User: The target is chemotaxis protein CheW from Nocardioides: MTPTTHLHASPTPWVPVDVQTQYCTFAVDGLLFGVPITQVQEVLRWQPLTPVPLASEQVRGLLNLRGQIVTAVCLRRCLGRPFPDDGDPPLNVVVRSAGEAVSLLVDEVGDVVDTAGHELLPAPANLPAPVRDLLQGVVALPEAILLVLDVDRTVGVPLENPAGGTP

The starting nanobody, numbered sequentially, is: QVQLVETGGGLVQAGGSLRLSCATSGFDFELHSFGWYRQAPGKERELVASIRRSGRTNYADSVKGRFTISRDNAKNTISLEMNSLKPDDTAVYYCNIPLSGGIRVGNWGQGTQVTVSS

Backbone model:
Amino acid sequence: MTPTTHLHASPTPWVPVDVQTQYCTFAVDGLLFGVPITQVQEVLRWQPLTPVPLASEQVRGLLNLRGQIVTAVCLRRCLGRPFPDDGDPPLNVVVRSAGEAVSLLVDEVGDVVDTAGHELLPAPANLPAPVRDLLQGVVALPEAILLVLDVDRTVGVPLENPAGGTP
Amino acid sequence: QVQLVETGGGLVQAGGSLRLSCATSGFDFELHSFGWYRQAPGKERELVASIRRSGRTNYADSVKGRFTISRDNAKNTISLEMNSLKPDDTAVYYCNIPLSGGIRVGNWGQGTQVTVSS
């Protein structure tokens, strides 16, 4: 019997850490990002998009994925990064956020990276705010820094504020 | 499982030519850019050529005009045609997927040795 255990939220001393350490990786403007693989539905080649009139500038259009209409969000715009004049068409990293599928438009896709044994650290203060504000944190890898994207934050603002809609 | 396997290396006299090949499997080839890297003994690995999904290419200054990278989407292979070889081109050559400004984060294959004798 433990009559006094309700004063504070107790730490969970022996709960195994939920080791979601596998990330789908991709690049935008030379920066290496990752999203937990459990949030990634699929990766697709560029497809022509149906324009969305009056959408926020981060929304590039709609794509039809086997009958499912998926909003394509431009990650370069979300991050405030410039577009190269000679860039290839972007790729689609289809992520799930709040039960919905959203396509993140990215420059390149990489391997799944396992970060086991590497700590998720706060985003460094010297990152530009548009980038830093969309990160869950960073992981230092042997040859790169992995910027772990907060998917829900990244897609939440563009989709909640379509042109002509409420905030 | 993701694999990139380098072949085509060998011993060649200065001024000669070789063609390297990179066979890929276990992933959707058309989603990726590719690069050829080399590492000479005692030196850091360097990117010598890259090819984007569109087919656009880029080359290190030391190999421009002598090396040609190409990709074959039907065969899921990348090639490096090396002409006018110099002793300084002696290295182990690797193919990989370049990210973060042309440097891949991940596993390297065994590579293929190129030796250029004078």
């Amino acid at each position: 019997m433990t009559p006094t255990t309700h004063l504070h939220a107790s730490p969970t001393p022996w709960v195994p850490v939920d080791v979601q350490t596998q990330y789908c990786t991709f690049a935008v403007d030379g920066l290496l990002f990752g999203v937990p693989i459990t949030q990634v539905q699929e990766v697709l080649r560029w497809q022509p998009l149906t324009p969305v009139p009056l959408a926020s500038e981060q929304v590039r259009g709609l794509l039809n994925l086997r009958g499912q209409i998926v909003t394509a969000v431009c990650l370069r715009r979300c991050l405030g990064r410039p577009f190269p004049d000679d860039g290839d068409p972007p790729l689609n990293v289809v992520v799930r956020s709040a039960g919905e599928a959203v396509s993140l438009l990215v420059d390149e896709v990489g391997d799944v990276v396992d970060t086991a044994g590497h700590e998720l650290l706060p985003a460094p203060a010297n990152l530009p705010a548009p980038v830093r504000d969309l990160l869950q944190g960073v992981v230092a890898l042997p040859e790169a820094i992995l910027l772990v994207l907060d998917v829900d934050r990244t897609v939440g603002v563009p989709l909640e504020n379509p042109a002509g809609g409420t905030p | 499982q993701v694999q990139l396997v380098e072949t085509g290396g060998g011993l060649v006299q200065a001024g000669g030519s070789l063609r390297l090949s990179c066979a890929t499997s276990g992933f959707d080839f058309e989603l990726h850019s590719f690069g050829w890297y080399r590492q000479a003994p005692g030196k850091e690995r360097e990117l010598v050529a890259s090819i984007r999904r569109s087919g656009r290419t880029n080359y290190a200054d030391s190999v421009k005009g002598r090396f040609t990278i190409s990709r074959d989407n039907a065969k899921n292979t990348i090639s490096l045609e090396m002409n006018s070889l110099k002793p300084d081109d002696t290295a182990v050559y690797y193919c990989n997927i370049p990210l973060s400004g042309g440097i891949r984060v991940g596993n390297w294959g065994q590579g293929t040795q190129v030796t250029v004798s004078s």

Nothing here is measured; all structures and binding effects are a model's predictions.

Should p.Arg53Pro/p.Arg56Gln go into affinity maturation? Binder Arg53 contacts target Asp88, Pro89, Leu91, Asp107 and Glu108, while Arg56 pairs with target Asp86.

Reply: No; it is predicted to undermine binding severely, so the starting design remains the template. No reliable pose emerges. Proline probably removes too much, lacking both arginine's charge and a backbone hydrogen-bond donor, though the swaps aren't separated.

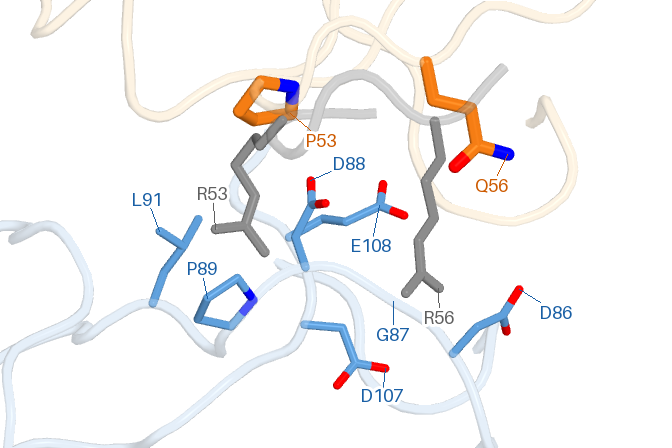
The p.Arg53Pro/p.Arg56Gln swaps (old side chains gray, new orange) with target Asp86, Asp88 and Glu108 (blue). These views use one predicted model apiece and draw its polar contacts as dashes; only those that persist from model to model count as bonds in the text.

User: Could you check whether p.Leu31Ile/p.Arg104Lys is expected to give CheW a stronger partner? Binder Leu31 rests against target Val43 and Arg45; Arg104 pairs with target Asp111.

Reply: No, a weaker one is predicted. Ile31 trades target Arg45 for Leu91, Lys104 forms no salt bridge, and binder Val105 leaves target Leu32. Either swap could be responsible.

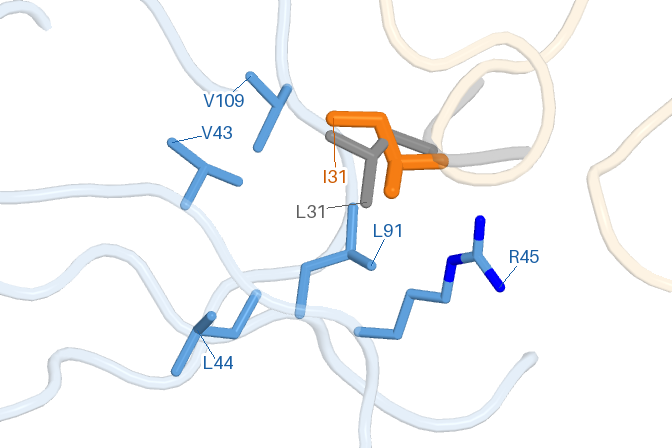
The p.Leu31Ile swap with target Val43, Arg45 and Leu91.

User: Is the nanobody predicted to bind better with p.His32Lys/p.Arg56Lys/p.Arg104Gly? His32, in CDR1, hydrogen-bonds to the backbone of target Val109; the arginines pair with target Asp86 and Asp111.

Reply: No, predicted binding is about the same, and the template stays. Lys32 bonds to target Gly110's backbone, Lys56 keeps its salt bridge, and Gly104 has none. The Asp111 pairing may be dispensable.

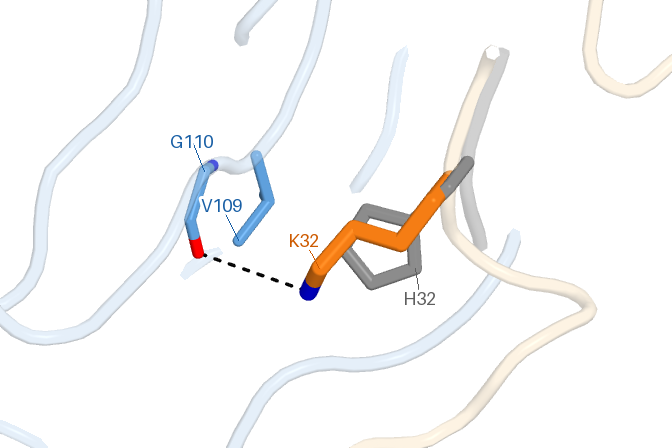
The p.His32Lys swap with target Val109 and Gly110.

User: Does p.Asp28Glu/p.Leu31Val/p.Leu99Lys compromise predicted recognition? Binder Asp28 and Leu31 meet target Arg45; Leu99, in CDR3, lies against target Leu32, Glu108 and Gly110.

Reply: Yes, modelled recognition is badly compromised. The pose shifts: Glu28 loses the salt bridge, Val31 moves to target Leu91 and Val109, and Lys99 pairs with target Glu143. A loosened CDR1 may contribute.

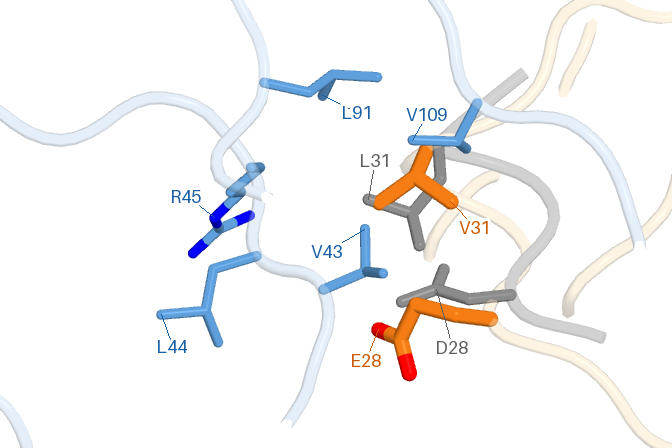
The p.Asp28Glu/p.Leu31Val swaps with target Arg45, Leu91 and Val109.

User: Is p.Ile97Trp/p.Leu99Ser an improvement? Ile97 only grazes target Val109 and Asp111, while Leu99 covers target Leu32, Glu108 and Gly110.

Reply: Yes, a predicted improvement, and it becomes the template. In a shifted pose, Trp97 lies against target Gly110 and Asp111, while Ser99 makes no lasting contact. The broad ring may supply packing, or the smaller serine may let CDR3 resettle.

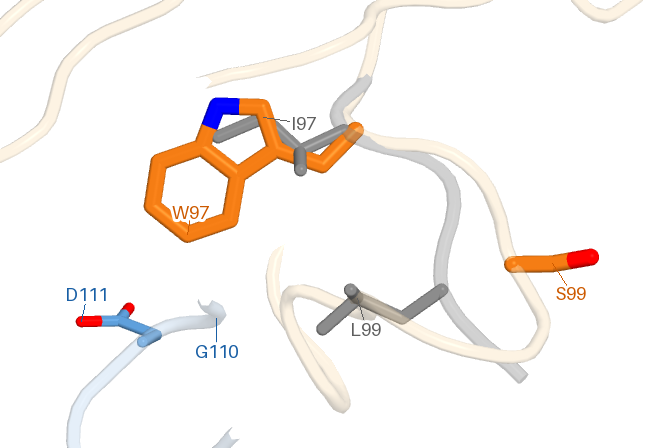
The p.Ile97Trp/p.Leu99Ser swaps with target Gly110 and Asp111, the old binder overlaid on the new pose.

User: Should p.Leu31Ile/p.His32Tyr/p.Ser99Ile go forward? Binder Leu31 touches target Val43 and Arg45, His32 bonds to target Val109, and Ser99 has no regular partner.

Reply: No; it is expected to undermine binding. Ile31 adds target Val109, Tyr32 bonds to target Gly110, and Ile99 reaches target Leu32. However, binder Arg53 and Ser54 lose backbone bonds to target Asp88, and Trp97 leaves Gly110, perhaps outweighing those gains.

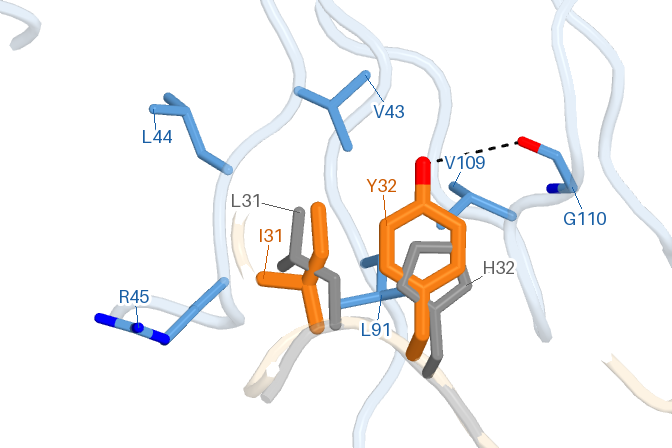
The p.Leu31Ile/p.His32Tyr swaps with target Val43, Arg45, Val109 and Gly110.

User: Is p.Leu31Ile/p.His32Tyr alone, replacing those same CDR1 contacts, predicted to make a stronger partner?

Reply: No, a much weaker one is modelled. Both residues make the same contacts as last round, and binder Trp97 again leaves target Gly110, possibly displaced by tyrosine. The comparison suggests Ile99 softens the loss.

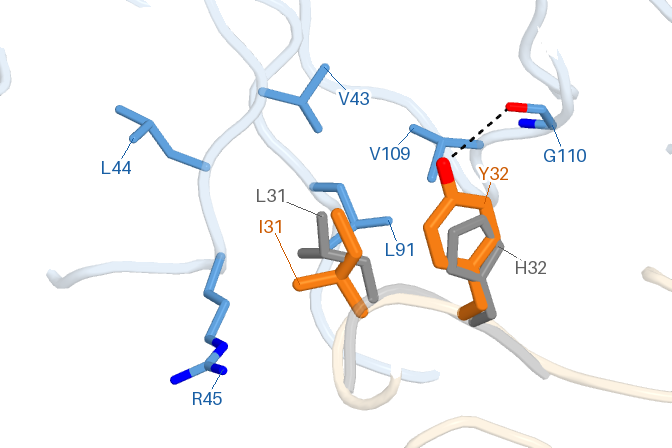
The p.Leu31Ile/p.His32Tyr swaps with target Arg45, Val109 and Gly110.

User: Is modelled binding better with p.Ser33Arg/p.Arg52Trp/p.Ser54Tyr? These residues make polar contacts with target Glu108, Asp86 and Asp88, respectively.

Reply: No, it is predicted to be far worse. Arg33 pairs with Glu108, but Trp52 and Tyr54 merely lean on the target loop around Asp88. Losing hydrogen bonds and a salt bridge to this acidic loop is a plausible cause.

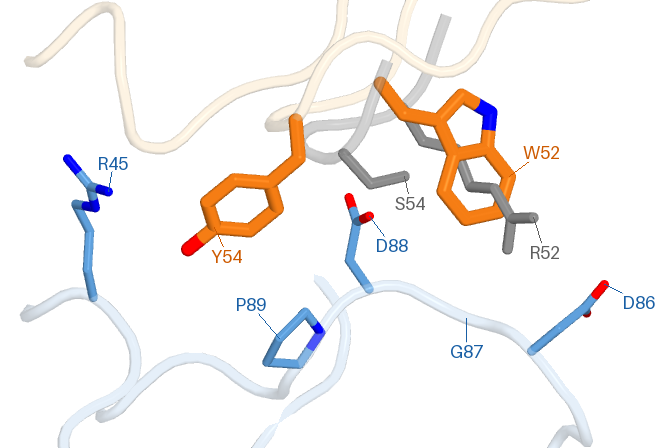
The p.Arg52Trp/p.Ser54Tyr swaps with target Asp86, Gly87, Asp88 and Pro89.

User: Is p.Ser54Lys/p.Arg104Ser/p.Gly106Arg expected to compromise recognition? Ser54 bonds to target Asp88, Arg104 pairs with target Asp111, and Gly106 brushes target Glu143.

Reply: Yes, computed recognition suffers. Lys54 keeps only the backbone bond, lying along target Asp88 and Pro89. Ser104 hydrogen-bonds to Asp111, which Arg106 hardly reaches. Weaker polar contacts may explain it.

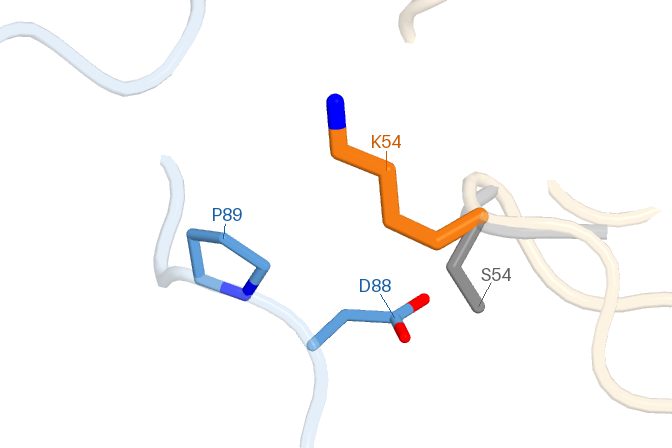
The p.Ser54Lys swap with target Asp88 and Pro89.

User: Does p.Glu30Gln/p.His32Phe/p.Arg53Tyr represent an improvement? Glu30 and Arg53 form salt bridges with target Arg45 and Glu108; His32 bonds to target Val109.

Reply: No, a predicted regression. The replacements lose those three interactions, although Tyr53 still bonds to the backbone of target Pro89 and Asp107. Binder Arg52 takes over Glu108, apparently without compensating fully.

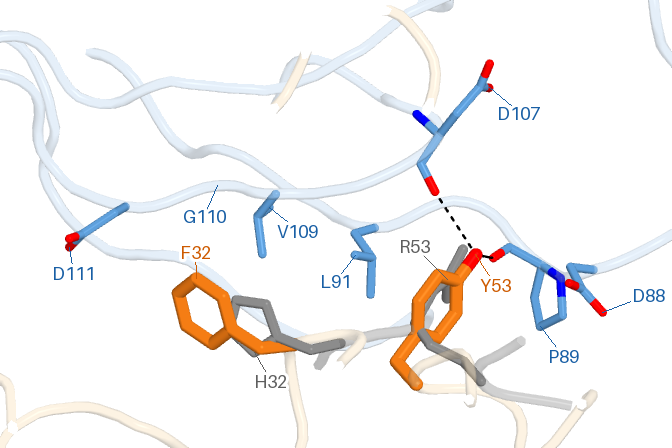
The p.His32Phe/p.Arg53Tyr swaps with target Pro89, Asp107 and Val109.

User: Should p.His32Tyr/p.Trp97Ile/p.Pro98Val go into maturation? His32 bonds to target Val109, Trp97 covers target Gly110 and Asp111, and Pro98 has no stable contact.

Reply: Yes; it is predicted to boost binding and becomes the template. Tyr32 rests on Val109, while Ile97 and Val98 touch little. Target Glu108 gains a bond from binder Ser99 but loses Ser33 and Arg53. These contacts don't clearly explain the gain; removing proline may let CDR3 rearrange.

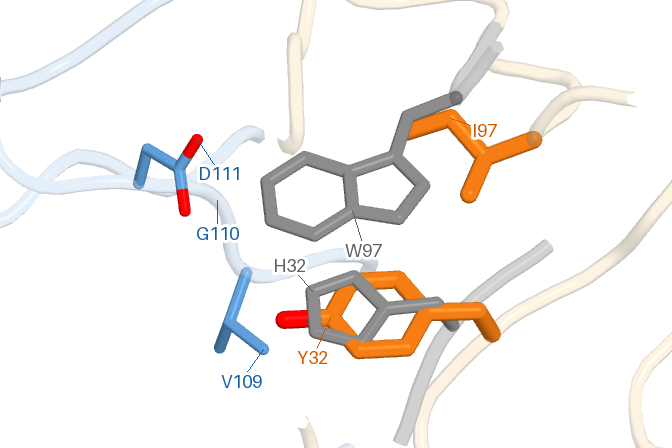
The p.His32Tyr/p.Trp97Ile swaps with target Val109, Gly110 and Asp111.

User: Could you check whether p.Leu31Val/p.Gly101Leu/p.Ile103Val is predicted to make a stronger partner? Binder Leu31 now touches target Arg45 and Val109, and Gly101 skims the surface around target Gly30. Ile103 nestles among target Thr25, Phe26, Ala27, Leu32, Val109 and Gly110.

Reply: No, a far weaker one is expected. Val31 trades Arg45 for target Leu91, and Leu101 reaches target Gly30, Leu31 and Leu32, but Val103 retains only Leu32. Valine may be too short to fill that largely hydrophobic patch.

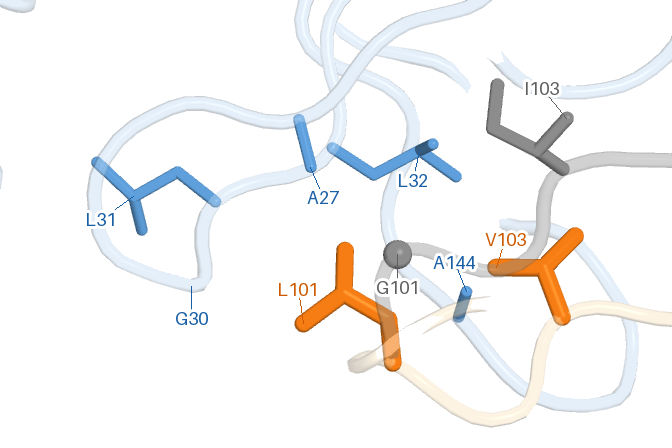
The p.Gly101Leu/p.Ile103Val swaps with target Ala27, Gly30 and Leu32, the old binder overlaid on the new pose.

User: Is it predicted to bind better with p.Arg53Val/p.Ser99His/p.Ser100Leu? Arg53 grips target Asp88, Pro89, Leu91 and Asp107; both serines hydrogen-bond to target Glu108.

Reply: No, predicted binding is far worse, with no dependable pose. Valine and leucine side chains cannot hydrogen-bond, so two polar anchors probably fail together.

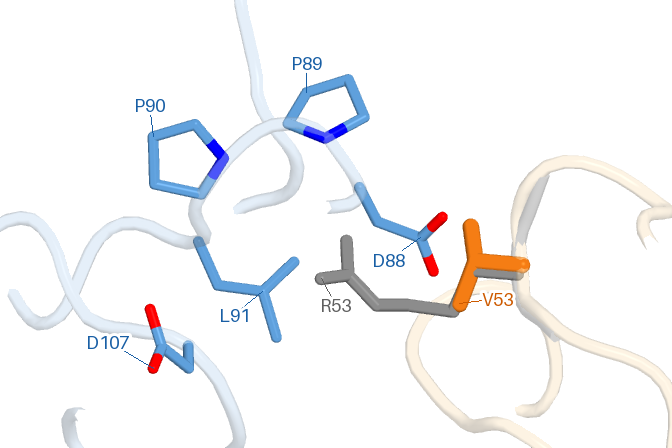
The p.Arg53Val swap with target Asp88, Pro89 and Asp107, the variant overlaid on the earlier pose.

User: Does p.Arg56Lys/p.Ser99Arg/p.Gly101Glu compromise computed recognition? Arg56 pairs with target Asp86, and Ser99 bonds to target Glu108, which Gly101 grazes.

Reply: No, modelled recognition is essentially unaffected, and the template stays. Lys56 preserves the salt bridge, suggesting either positive residue serves. Arg99 scarcely meets Glu108, and Glu101 finds no lasting partner.

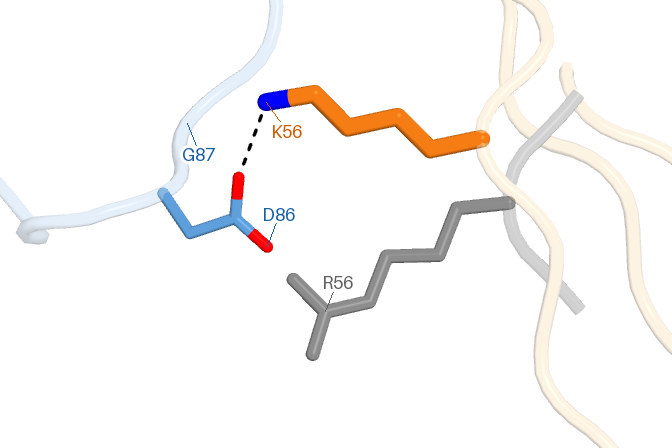
The p.Arg56Lys swap with target Asp86 and Gly87.

User: Is p.Tyr32Trp/p.Ser99Lys/p.Gly101Val an improvement? Tyr32 touches target Val109, Ser99 bonds to target Glu108, and Gly101 skims target Ala27 and its neighbors.

Reply: No, a computed regression. Trp32 adds target Gly110, Lys99 pairs with target Asp111, and Val101 meets target Ala27, Gly30 and Leu32. Yet binder Ile103 loses target Thr25, Phe26 and Ala27, perhaps crowded out by the added bulk.

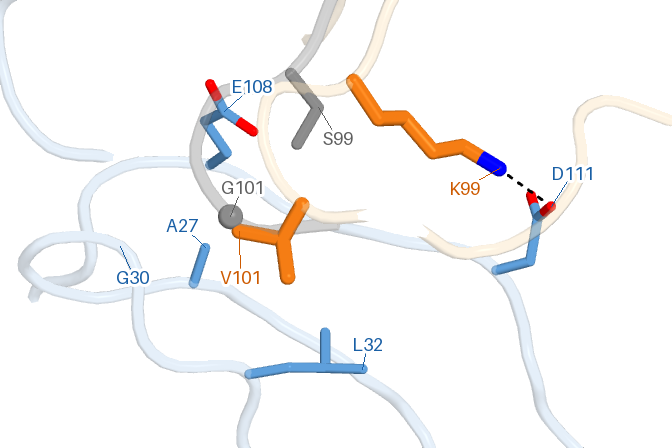
The p.Ser99Lys/p.Gly101Val swaps with target Ala27, Leu32, Glu108 and Asp111.

User: Should p.Ser54Arg/p.Arg56Lys/p.Ser99Leu go forward? These residues bond to target Asp88, Asp86 and Glu108, respectively.

Reply: No; predicted binding falls sharply. Arg54 lies along target Asp88 and Pro89, and Lys56 keeps its salt bridge. The pose shifts, with Leu99 pressed against target Ala27 and Glu108 through Gly110. Covering Glu108 without bonding to it may be costly in this template.

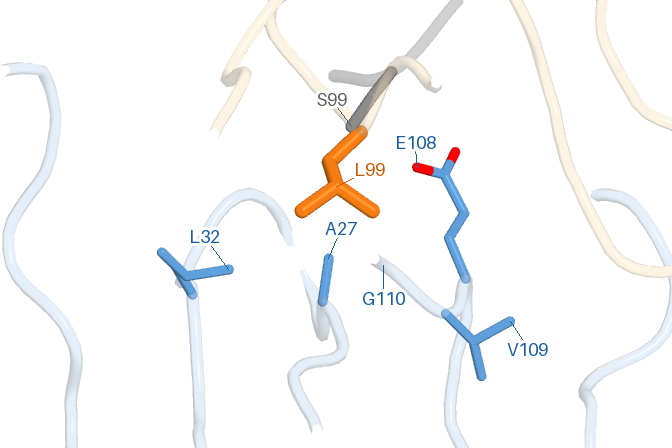
The p.Ser99Leu swap with target Ala27, Glu108, Val109 and Gly110.

User: Is p.Ser54Arg/p.Val105Leu/p.Gly106Leu expected to give CheW a stronger partner? Ser54 bonds to target Asp88, Val105 touches target Gly110 and Asp111, and Gly106's backbone bonds to Asp111.

Reply: Yes, a stronger partner is predicted, and it becomes the template. Arg54 lies along target Asp88 and Pro89. Neither leucine holds a contact, but binder Arg104 gains a bond to target Val112's backbone. Extra positive charge near the acidic loop or an adjusted CDR3 could help; no swap is isolated.

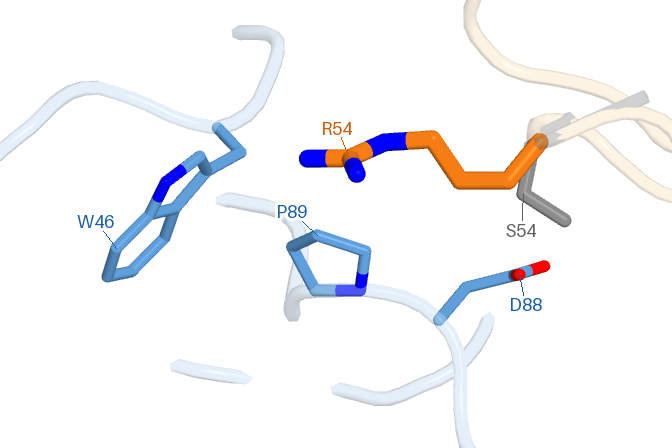
The p.Ser54Arg swap with target Trp46, Asp88 and Pro89.

User: Which design is best overall?

Reply: That template, carrying p.His32Tyr/p.Ser54Arg/p.Pro98Val/p.Leu99Ser/p.Val105Leu/p.Gly106Leu, is predicted to bind far better than the start: QVQLVETGGGLVQAGGSLRLSCATSGFDFELYSFGWYRQAPGKERELVASIRRRGRTNYADSVKGRFTISRDNAKNTISLEMNSLKPDDTAVYYCNIVSSGGIRLLNWGQGTQVTVSS

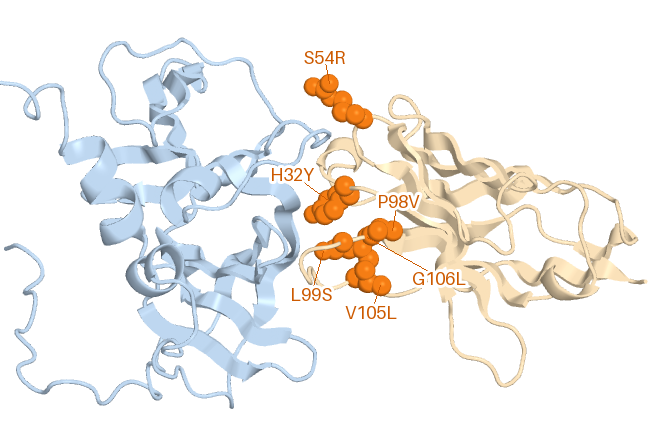
The final complex, with the target pale blue, the binder pale orange and changed side chains as orange spheres.

User: What does this target want from a binder?

Reply: The predictions favor matching charges: binder Asp28 and Glu30 facing target Arg45, and a positive CDR2 along target Asp86 to Pro89, with Arg53 bonding to the target backbone. Lysine seems acceptable at binder position 56. For packing, they favor binder Leu31 and Tyr32 against target Val109, and Ile103 against target Phe26, Ala27 and Leu32. Small CDR3 residues, Ser99, Ser100 and Gly101, supply hydrogen bonds to target Glu108, though position 99 sometimes tolerates larger ones.

They argue against replacing binder Leu31 or Arg53, putting aromatics in CDR2, shortening Ile103, or adding hydrophobic bulk at position 101. Each warning is inferred from combined swaps, and context matters: Tyr32 appears in both losing and winning designs.